Our target is an AsnC family protein from Pelagicoccus mobilis: MAMKPQDIVVALKLLLVGEKGGSYAVLASELGMSASEVHAAVKRLREGRLVPAEGMRVARQPFRNFLVSGVAHVFPAKEGAPARGIATAWGAPVLKGQFGGNSQDVPVWPDGDGNSRGPSVEPLYRSVPVAARMDPELYDCLALVDTVRLGRARERKVAIEKLDERILSNG

We start from this antibody Fv: VH: EVQLVQSGAEVKKPGSSVKVSCKASGYSFTDSFFHWVRQAPGQSLEWIGYIDPSDGDTDYNQKFKNRATLTVDNPTNTAYMELSSLRSEDTAFYYCVNEEDFNYYWGQGTLVTVSS VL: DIQLTQSPSTLSASVGDRVTITCRASESISVNGKNVITWFQQKPGKAPKLLMYAANILGSGVPSRFSGSGSGTEFTLTISSLQPDDFATYYCQQLVSLPFSFGQGTKVEVK

This is the structural model for those sequences.
């Protein structure tokens, strides 16, 4: 089975919660995804060798390599018209202050309850705005991944450094 | 609103096969998972498996893995369940269930009777 | 496989009664203290209908007299004041691991 963009969302969540939070029902609730979709995503991650055949532990180095070298080519960011939404990429809190102060016109996931405005970006999965609201650490990771998908050399380099801190920190 | 219409009741002999259809309307067929669940008369619900219409991915209750086959026909928005090597214990109502995020839509059920 | 056992199997009640149905899992299925049981209602001759999911979230159009609770291995569905429309069979389901198993059901009958 071919990897899908939502599998990245599931893998990031698994990395953050560890095996204690590995229940399909709990992951589904916290990601705003159905239990069947989470189950199918884990199966695809196992086929891709990003999760081992037993357990739910993310293979950190292989996953990091995919995010850094692969994700922008396999799941390129789609940009759309300006919208209101939740800031992602270099507009998100995890990167605020890295490229200047209060930037106007930052990339957003469209969301009527969002507090930012700028070019719309299609999220990796339709539930990403909901999942990011529920989990600030996941939000940080998703915004960093979007920066790799969208950013130029400088933005990508900073995002990769922060992803390495989160993915490889216990190395 | 998703509506699911299943094929009609069937009477089968032991050892034969049955194929139940489930036609969906009201949504994009490929945006959701289909489950199959059965209920013997007066008994509890039993999960058979799921299929993802977007890529044909399936998974099964191990009890049925060698006898049940789930398929979809995207052009007609129809899901199918085939159960082979039928026994009297397979007499049940068979339901298709559409799972879209946290919404569950059930077909009307198809009675399959297995008798000699 | 996770087995779900409901109690009681049959319950006789009158309109206005408070009804409690228990679903017990063969192993702990709570994570972070969350109620992970899904509940369905089935009337005779009809397909089941979603009642409650994701801990205590009511399905579309489900009245507020229905509530759920529990953690670990024991989960409950409560009907605060039974109405004529509530005489039915209730099933719990777990979505923790395959197979996505159901409880054996609890029939709520008129007394």
């Amino acid at each position: 089975m071919a990897m899908k963009p939502q599998d990245i969302v599931v893998a990031l969540k698994l990395l953050l919660v560890g095996e204690k939070g590995g229940s399909y029902a709990v992951l589904a609730s916290e990601l705003g995804m159905s239990a069947s979709e989470v189950h199918a995503a884990v199966k695809r991650l196992r086929e891709g060798r990003l999760v081992p055949a037993e357990g739910m532990r993310v293979a950190r180095q292989p996953f990091r390599n995919f995010l850094v070298s692969g994700v922008a080519h396999v799941f390129p960011a789609k940009e759309g018209a300006p919208a209101r939404g939740i800031a992602t990429a270099w507009g998100a809190p995890v990167l605020k202050g890295q490229f200047g102060g209060n930037s106007q016109d930052v990339p957003v996931w469209p969301d009527g309850d969002g507090n930012s405005r700028g070019p719309s970006v299609e999220p990796l999965y339709r539930s990403v705005p909901v999942a990011a609201r529920m989990d600030p650490e996941l939000y940080d990771c998703l915004a960093l991944v979007d920066t790799v998908r969208l950013g130029r050399a400088r933005e990508r380099k900073v995002a990769i450094e922060k992803l390495d801190e989160r993915i490889l920190s216990n190395g | 609103e998703v509506q699911l219409v299943q094929s009609g009741a069937e009477v089968k002999k032991p050892g034969s096969s049955v194929k139940v259809s489930c036609k969906a309307s009201g949504y994009s067929f490929t945006d959701s998972f289909f489950h199959w669940v059965r209920q013997a008369p007066g008994q509890s619900l039993e999960w058979i498996g799921y299929i993802d219409p977007s890529d044909g991915d399936t998974d099964y209750n191990q009890k049925f893995k060698n006898r049940a086959t789930l398929t979809v026909d995207n052009p007609t928005n129809t899901a199918y369940m085939e159960l082979s090597s039928l026994r009297s214990e397979d007499t049940a109502f068979y339901y298709c269930v559409n799972e879209e995020d946290f919404n569950y839509y059930w077909g009307q059920g198809t009675l399959v009777t297995v008798s000699s | 496989d996770i087995q779900l056992t409901q109690s009681p199997s049959t319950l006789s009640a009158s309109v206005g009664d408070r009804v409690t149905i228990t679903c017990r899992a063969s192993e702990s299925i709570s994570v972070n203290g969350k109620n992970v049981i899904t509940w369905f209602q089935q009337k005779p001759g009809k397909a089941p209908k979603l009642l409650m999911y994701a801990a205590n979230i009511l399905g579309s159009g489900v009245p507020s007299r229905f509530s759920g609770s529990g953690s670990g291995t024991e989960f409950t569905l409560t009907i605060s004041s039974l109405q004529p429309d509530d005489f039915a069979t209730y099933y719990c389901q777990q979505l923790v691991s395959l197979p996505f198993s159901f409880g054996q059901g609890t029939k709520v009958e008129v007394k």

Numbering is sequential along each chain. H: and L: mark the antibody's heavy and light chains, and unprefixed residues are the target's.

The site centers on a largely helical stretch from Tyr24 to Arg44, flanked by loop residues including Lys4, Ser23 and Arg126. Everything we will see, structures and outcomes alike, is a model's prediction, plausible but untested. Each mutant is built on the best design so far, which we call the reference.

## Mutant 1

We begin with H:Phe33 to Leu, L:Val31 to Phe and L:Leu95 to Phe. H:Phe33 rests against Ser36, Glu37 and Ala40, and L:Val31 against Val26. L:Leu95 touches Ala35 and shares a backbone hydrogen bond with Ala25.

Now, with these edits, predicted binding gets much worse. The model finds no reliable arrangement for the complex. Resizing these side chains may spoil the fit, but we cannot single one out.

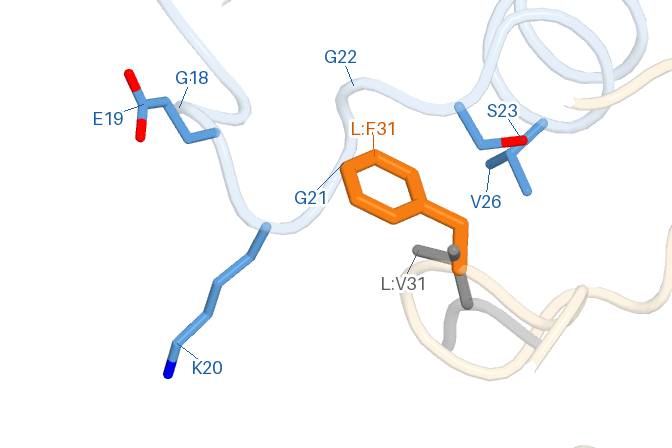
L:Val31 to Phe, overlaid on the reference pose near Lys20 and Val26, with the old side chain gray, the new one orange and the target blue. In every panel, a dashed line is a polar contact in that particular model; the text counts only contacts that most of the models share.

## Mutant 2

Next come H:Asp101 to Arg and H:Phe102 to Ile. The aspartate forms a salt bridge with Arg126, and the phenylalanine lies against Gly32 and Met33.

Against the target, this form is predicted to perform worse than the reference. The arginine touches Gly32, while the isoleucine makes no lasting contact. Losing both the bridge and the ring's packing probably hurts.

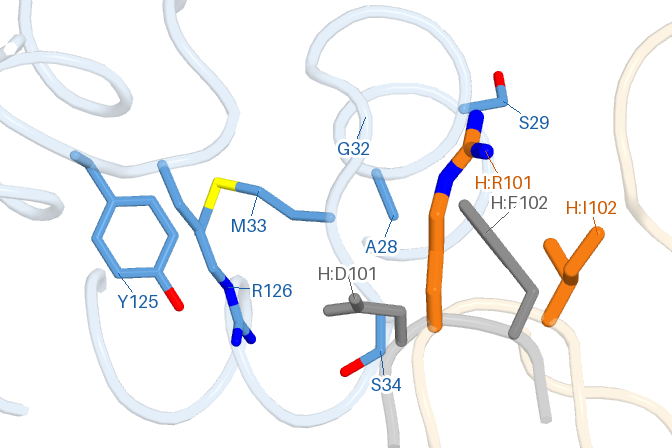
H:Asp101 to Arg and H:Phe102 to Ile beside Gly32, Met33 and Arg126.

## Mutant 3

Here we change L:Asn32 to Thr. The asparagine just grazes Val26 and Glu30.

On this prediction, the edit would make binding weaker. Threonine has no stable contact, though so small a loss hardly explains the result.

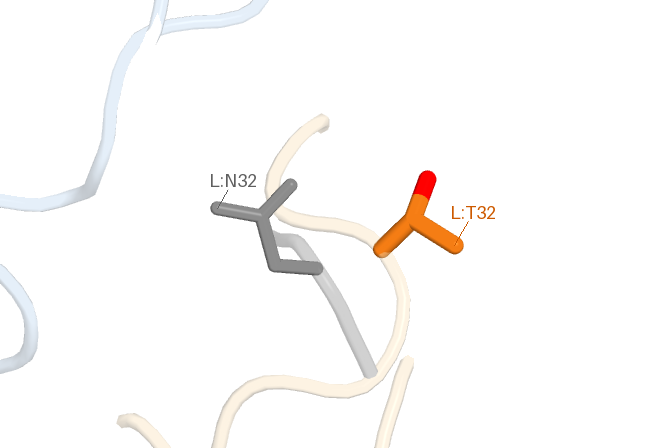
L:Asn32 to Thr, with the reference overlaid on the new pose and no target residue close enough to draw.

## Mutant 4

Take H:Ser54 to Thr, H:Asp59 to Asn and L:Phe100 to Ser. The serine hydrogen-bonds to Lys4, the aspartate touches His39 and pairs with Lys43, and the phenylalanine brushes Ala35 and Ser36.

The combination appears highly detrimental to predicted binding. Threonine keeps the Lys4 bond, but neutral asparagine only skims His39 and Lys43, and L:Ser100 loses touch. The missing salt bridge is one suspect; removing the large ring is another.

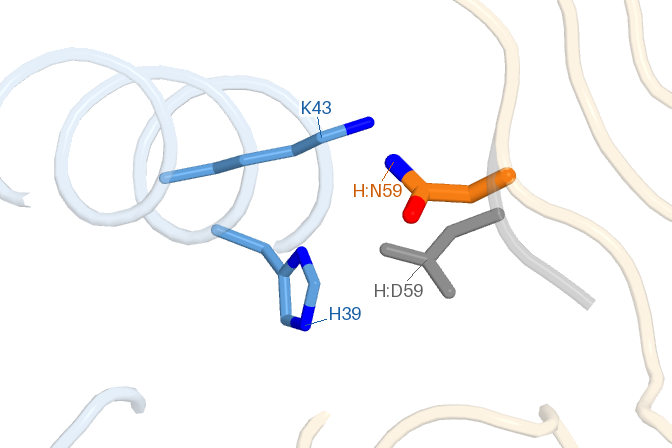
H:Asp59 to Asn beside His39 and Lys43.

## Mutant 5

Now we try H:Asp101 to Lys alone, replacing the partner of Arg126.

The model's output is impaired binding. Lysine merely brushes Gly32 and Ser34, and the bond from H:Ser54 to Lys4 also disappears. As in mutant 2, a positive charge near Arg126 likely trades attraction for repulsion.

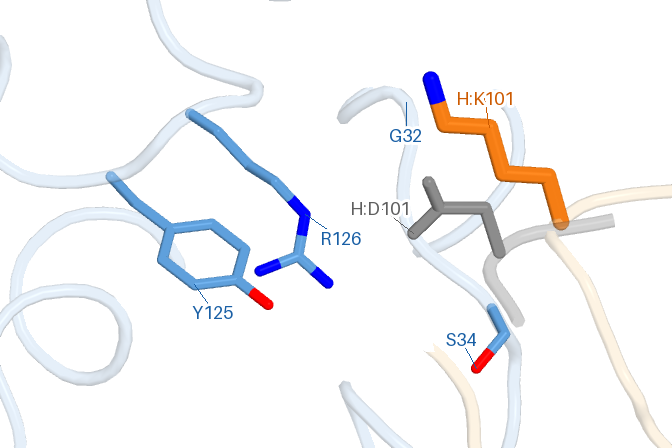
H:Asp101 to Lys near Gly32, Ser34 and Arg126.

## Mutant 6

This mutant combines H:Asp31 to Tyr, H:Asp55 to Val and L:Val96 to Met. H:Asp31 grazes Arg126, H:Asp55 touches Met1 and bridges to Lys4, and L:Val96 skims Ser23 through Ala25.

When it comes to this trio, predicted binding gets worse. Tyrosine lies against Tyr125 and Arg126, H:Glu100 gains a bridge to Arg126, and methionine stays at the fringe. Valine touches Lys4 but cannot match its charge, and H:Asp57 loses its bridge to Lys43. Those losses may outweigh the gains.

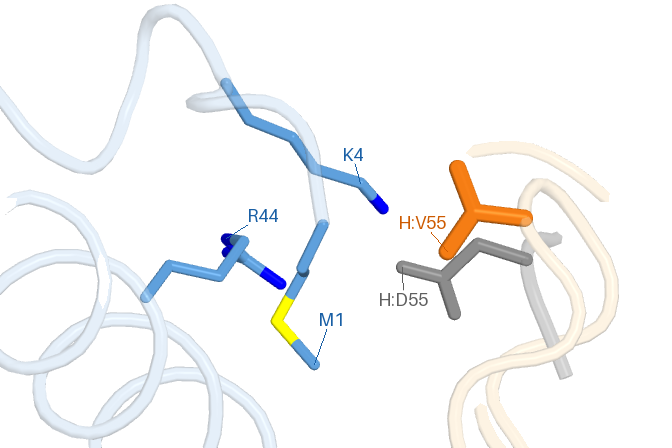
H:Asp55 to Val beside Met1 and Lys4.

## Mutant 7

Consider H:Asp52 to Thr, H:Phe102 to Tyr and L:Phe100 to Leu. The aspartate pairs with Lys4 but sits near the like-charged Glu37. H:Phe102 covers Gly32 and Met33, while L:Phe100 brushes Ala35 and Ser36.

This form is expected to perform far worse than the reference. The pose shifts, tyrosine hydrogen-bonds to the Gly32 backbone, and neither threonine nor leucine holds a contact. H:Ser54 and H:Asp55 lose their bonds to Lys4, and H:Asp59 its bridge to Lys43. Any relief near Glu37 seems too small to repay that.

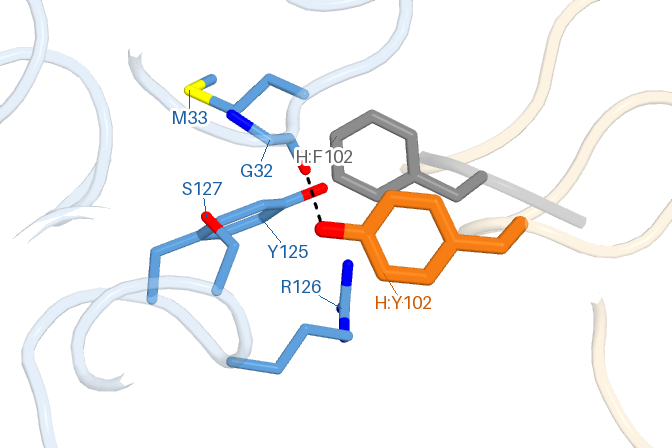
H:Phe102 to Tyr near Gly32 and Met33, with the reference overlaid on the new pose.

## Mutant 8

Our next edit is H:Thr58 to Leu. The threonine's backbone hydrogen-bonds to Lys43.

On this prediction, binding would be much weaker. The backbone bond survives and H:Asp57 now leans on Lys43, but H:Asp59 loses its bridge to that lysine. Perhaps threonine helps shape the loop that presents these aspartates.

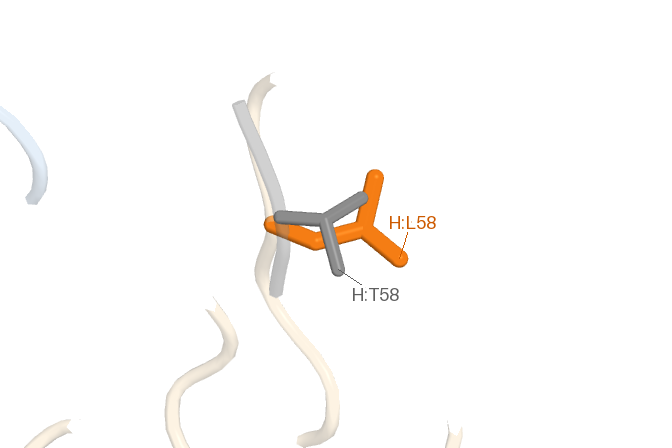
H:Thr58 to Leu, with no target residue close enough to draw.

## Mutant 9

We now pair H:Asp101 to Phe with L:Ala55 to Lys. The aspartate bridges to Arg126; the alanine has no regular partner.

The pair appears beneficial to predicted binding, and becomes our reference. In a shifted pose, phenylalanine settles against Ser29, Gly32 and Met33, while lysine lies along Val26 and forms a salt bridge with Glu30. Glycine leaves room for a flat ring, and lysine offers both a greasy stem and a complementary charge. Either edit, or both, could supply the gain.

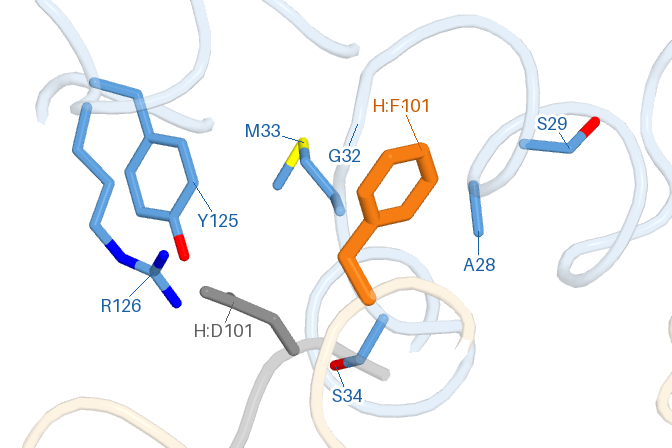
H:Asp101 to Phe among Ser29, Gly32, Met33 and Arg126.

## Mutant 10

Here the edits are H:Thr58 to Arg, H:Phe101 to Asp and L:Ala54 to Pro. Threonine makes its backbone bond to Lys43, phenylalanine covers Ser29, Gly32 and Met33, and alanine touches Ala25.

The model reports impaired binding. The backbone bond persists and the Arg126 bridge returns, but the ring's packing is gone. Proline loses Ala25, and L:Lys34 and L:Lys55 slip off Val26. The restored bridge apparently cannot offset the combined changes.

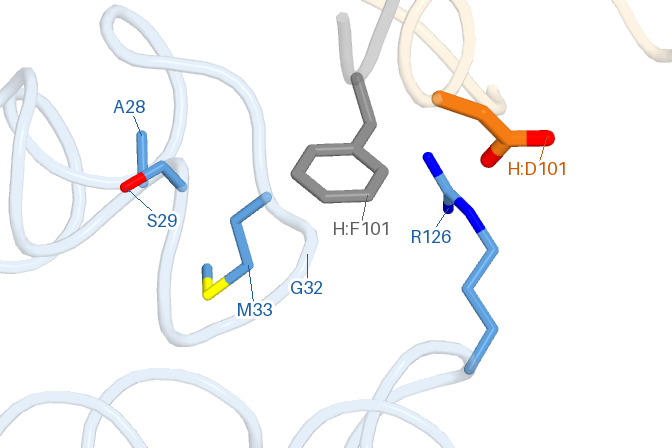
H:Phe101 to Asp near Ser29, Gly32, Met33 and Arg126.

## Mutant 11

We turn to L:Val96 to Glu. The valine makes only glancing contact with Ser23 and Tyr24.

With this edit, predicted binding gets better, and we carry it forward. Glutamate hydrogen-bonds to Ser23 and to the backbone of Tyr24 and Ala25. The first turn of a helix typically exposes amide groups, which a carboxylate can cap. That likely explains the gain, since neither valine nor the earlier methionine can do so.

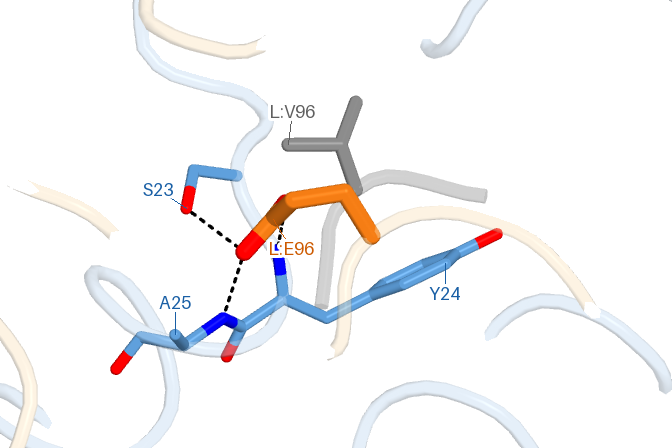
L:Val96 to Glu beside Ser23, Tyr24 and Ala25.

## Mutant 12

Next we combine H:Asp31 to Asn, H:Thr58 to Ser and L:Leu95 to Asp. At this point, H:Asp31 and H:Thr58 make backbone hydrogen bonds with Arg126 and Lys43, respectively, and the leucine touches Ala35.

This form is predicted to perform far worse than the reference. Both bonds remain, and L:Asp95 touches Ala35 and adds a backbone bond with His39. However, H:Tyr50 stops packing against His39, and H:Glu99 loses a bond to the Ala35 backbone. Burying a charge beside alanine may be costly, though the other edits could contribute.

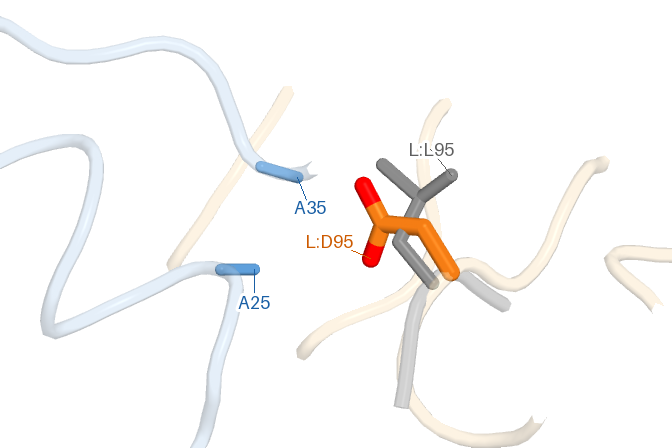
L:Leu95 to Asp beside Ala25 and Ala35.

## Mutant 13

Now take H:Glu100 to Asp and L:Ile37 to Val. Neither original residue consistently touches the target.

On this prediction, binding would be about the same, so the reference stands. Aspartate just reaches Arg126 and valine makes no contact, as we might expect of conservative edits at the margins.

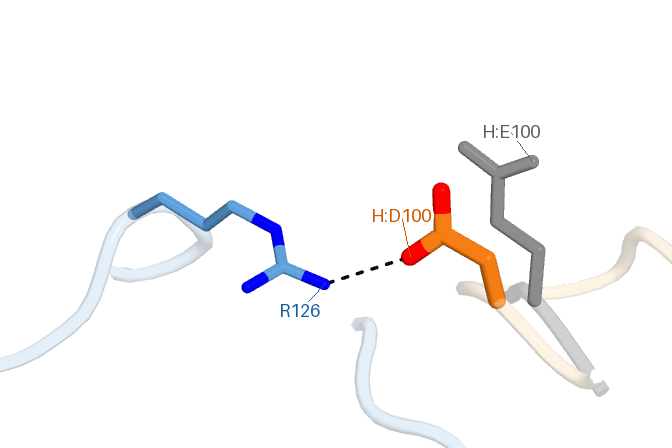
H:Glu100 to Asp near Arg126.

## Mutant 14

Here we have H:Phe34 to Tyr, H:Glu100 to Asp and H:Phe102 to Ile. Only H:Phe102 has a steady contact, with Ser29.

These edits appear beneficial to predicted binding, and we keep them. Isoleucine retains Ser29, while the other two stay off the target. Elsewhere, H:Asp31 bridges to Arg126, H:Phe101 regains Ser29, and L:Tyr53 hydrogen-bonds to the Ala25 backbone. The gain seems indirect. Isoleucine may be acceptable here, after the setback of mutant 2, because H:Phe101 now covers Gly32 and Met33.

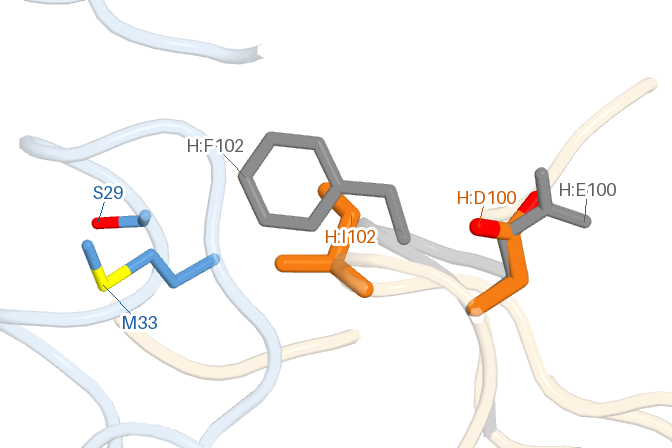
H:Phe102 to Ile and H:Glu100 to Asp near Ser29 and Met33.

## What this target wants

Mutant 14 is our best design, predicted to bind far better than the start. It carries H:Tyr34, H:Asp100, H:Phe101, H:Ile102, L:Lys55 and L:Glu96.

Here is its sequence: VH: EVQLVQSGAEVKKPGSSVKVSCKASGYSFTDSFYHWVRQAPGQSLEWIGYIDPSDGDTDYNQKFKNRATLTVDNPTNTAYMELSSLRSEDTAFYYCVNEDFINYYWGQGTLVTVSS VL: DIQLTQSPSTLSASVGDRVTITCRASESISVNGKNVITWFQQKPGKAPKLLMYAKNILGSGVPSRFSGSGSGTEFTLTISSLQPDDFATYYCQQLESLPFSFGQGTKVEVK

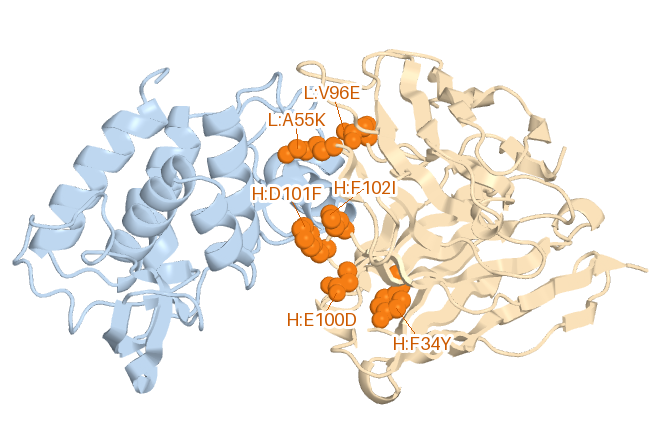
The final complex, with the target pale blue, the antibody pale orange and the changed side chains as orange spheres.

The predictions favor matched charges around a snug center. They keep aspartates at H:52, H:55, H:57 and H:59 for Lys4 and Lys43, and at H:31 for Arg126, with lysines at L:34 and L:55 facing Glu30. In the center, H:Phe33, H:Tyr50 and L:Leu95 provide packing, while H:His35 and H:Glu99 hydrogen-bond to Ser36.

They also favor an aromatic ring at H:101 over Gly32 and Met33 and, with the cleanest evidence, glutamate at L:96 for Ser23 through Ala25.

They discourage positive charge at H:101, replacing H:Thr58 or L:Asn32 and, on evidence from combined edits only, neutralizing the heavy chain's aspartate cluster or altering L:Leu95 or L:Phe100.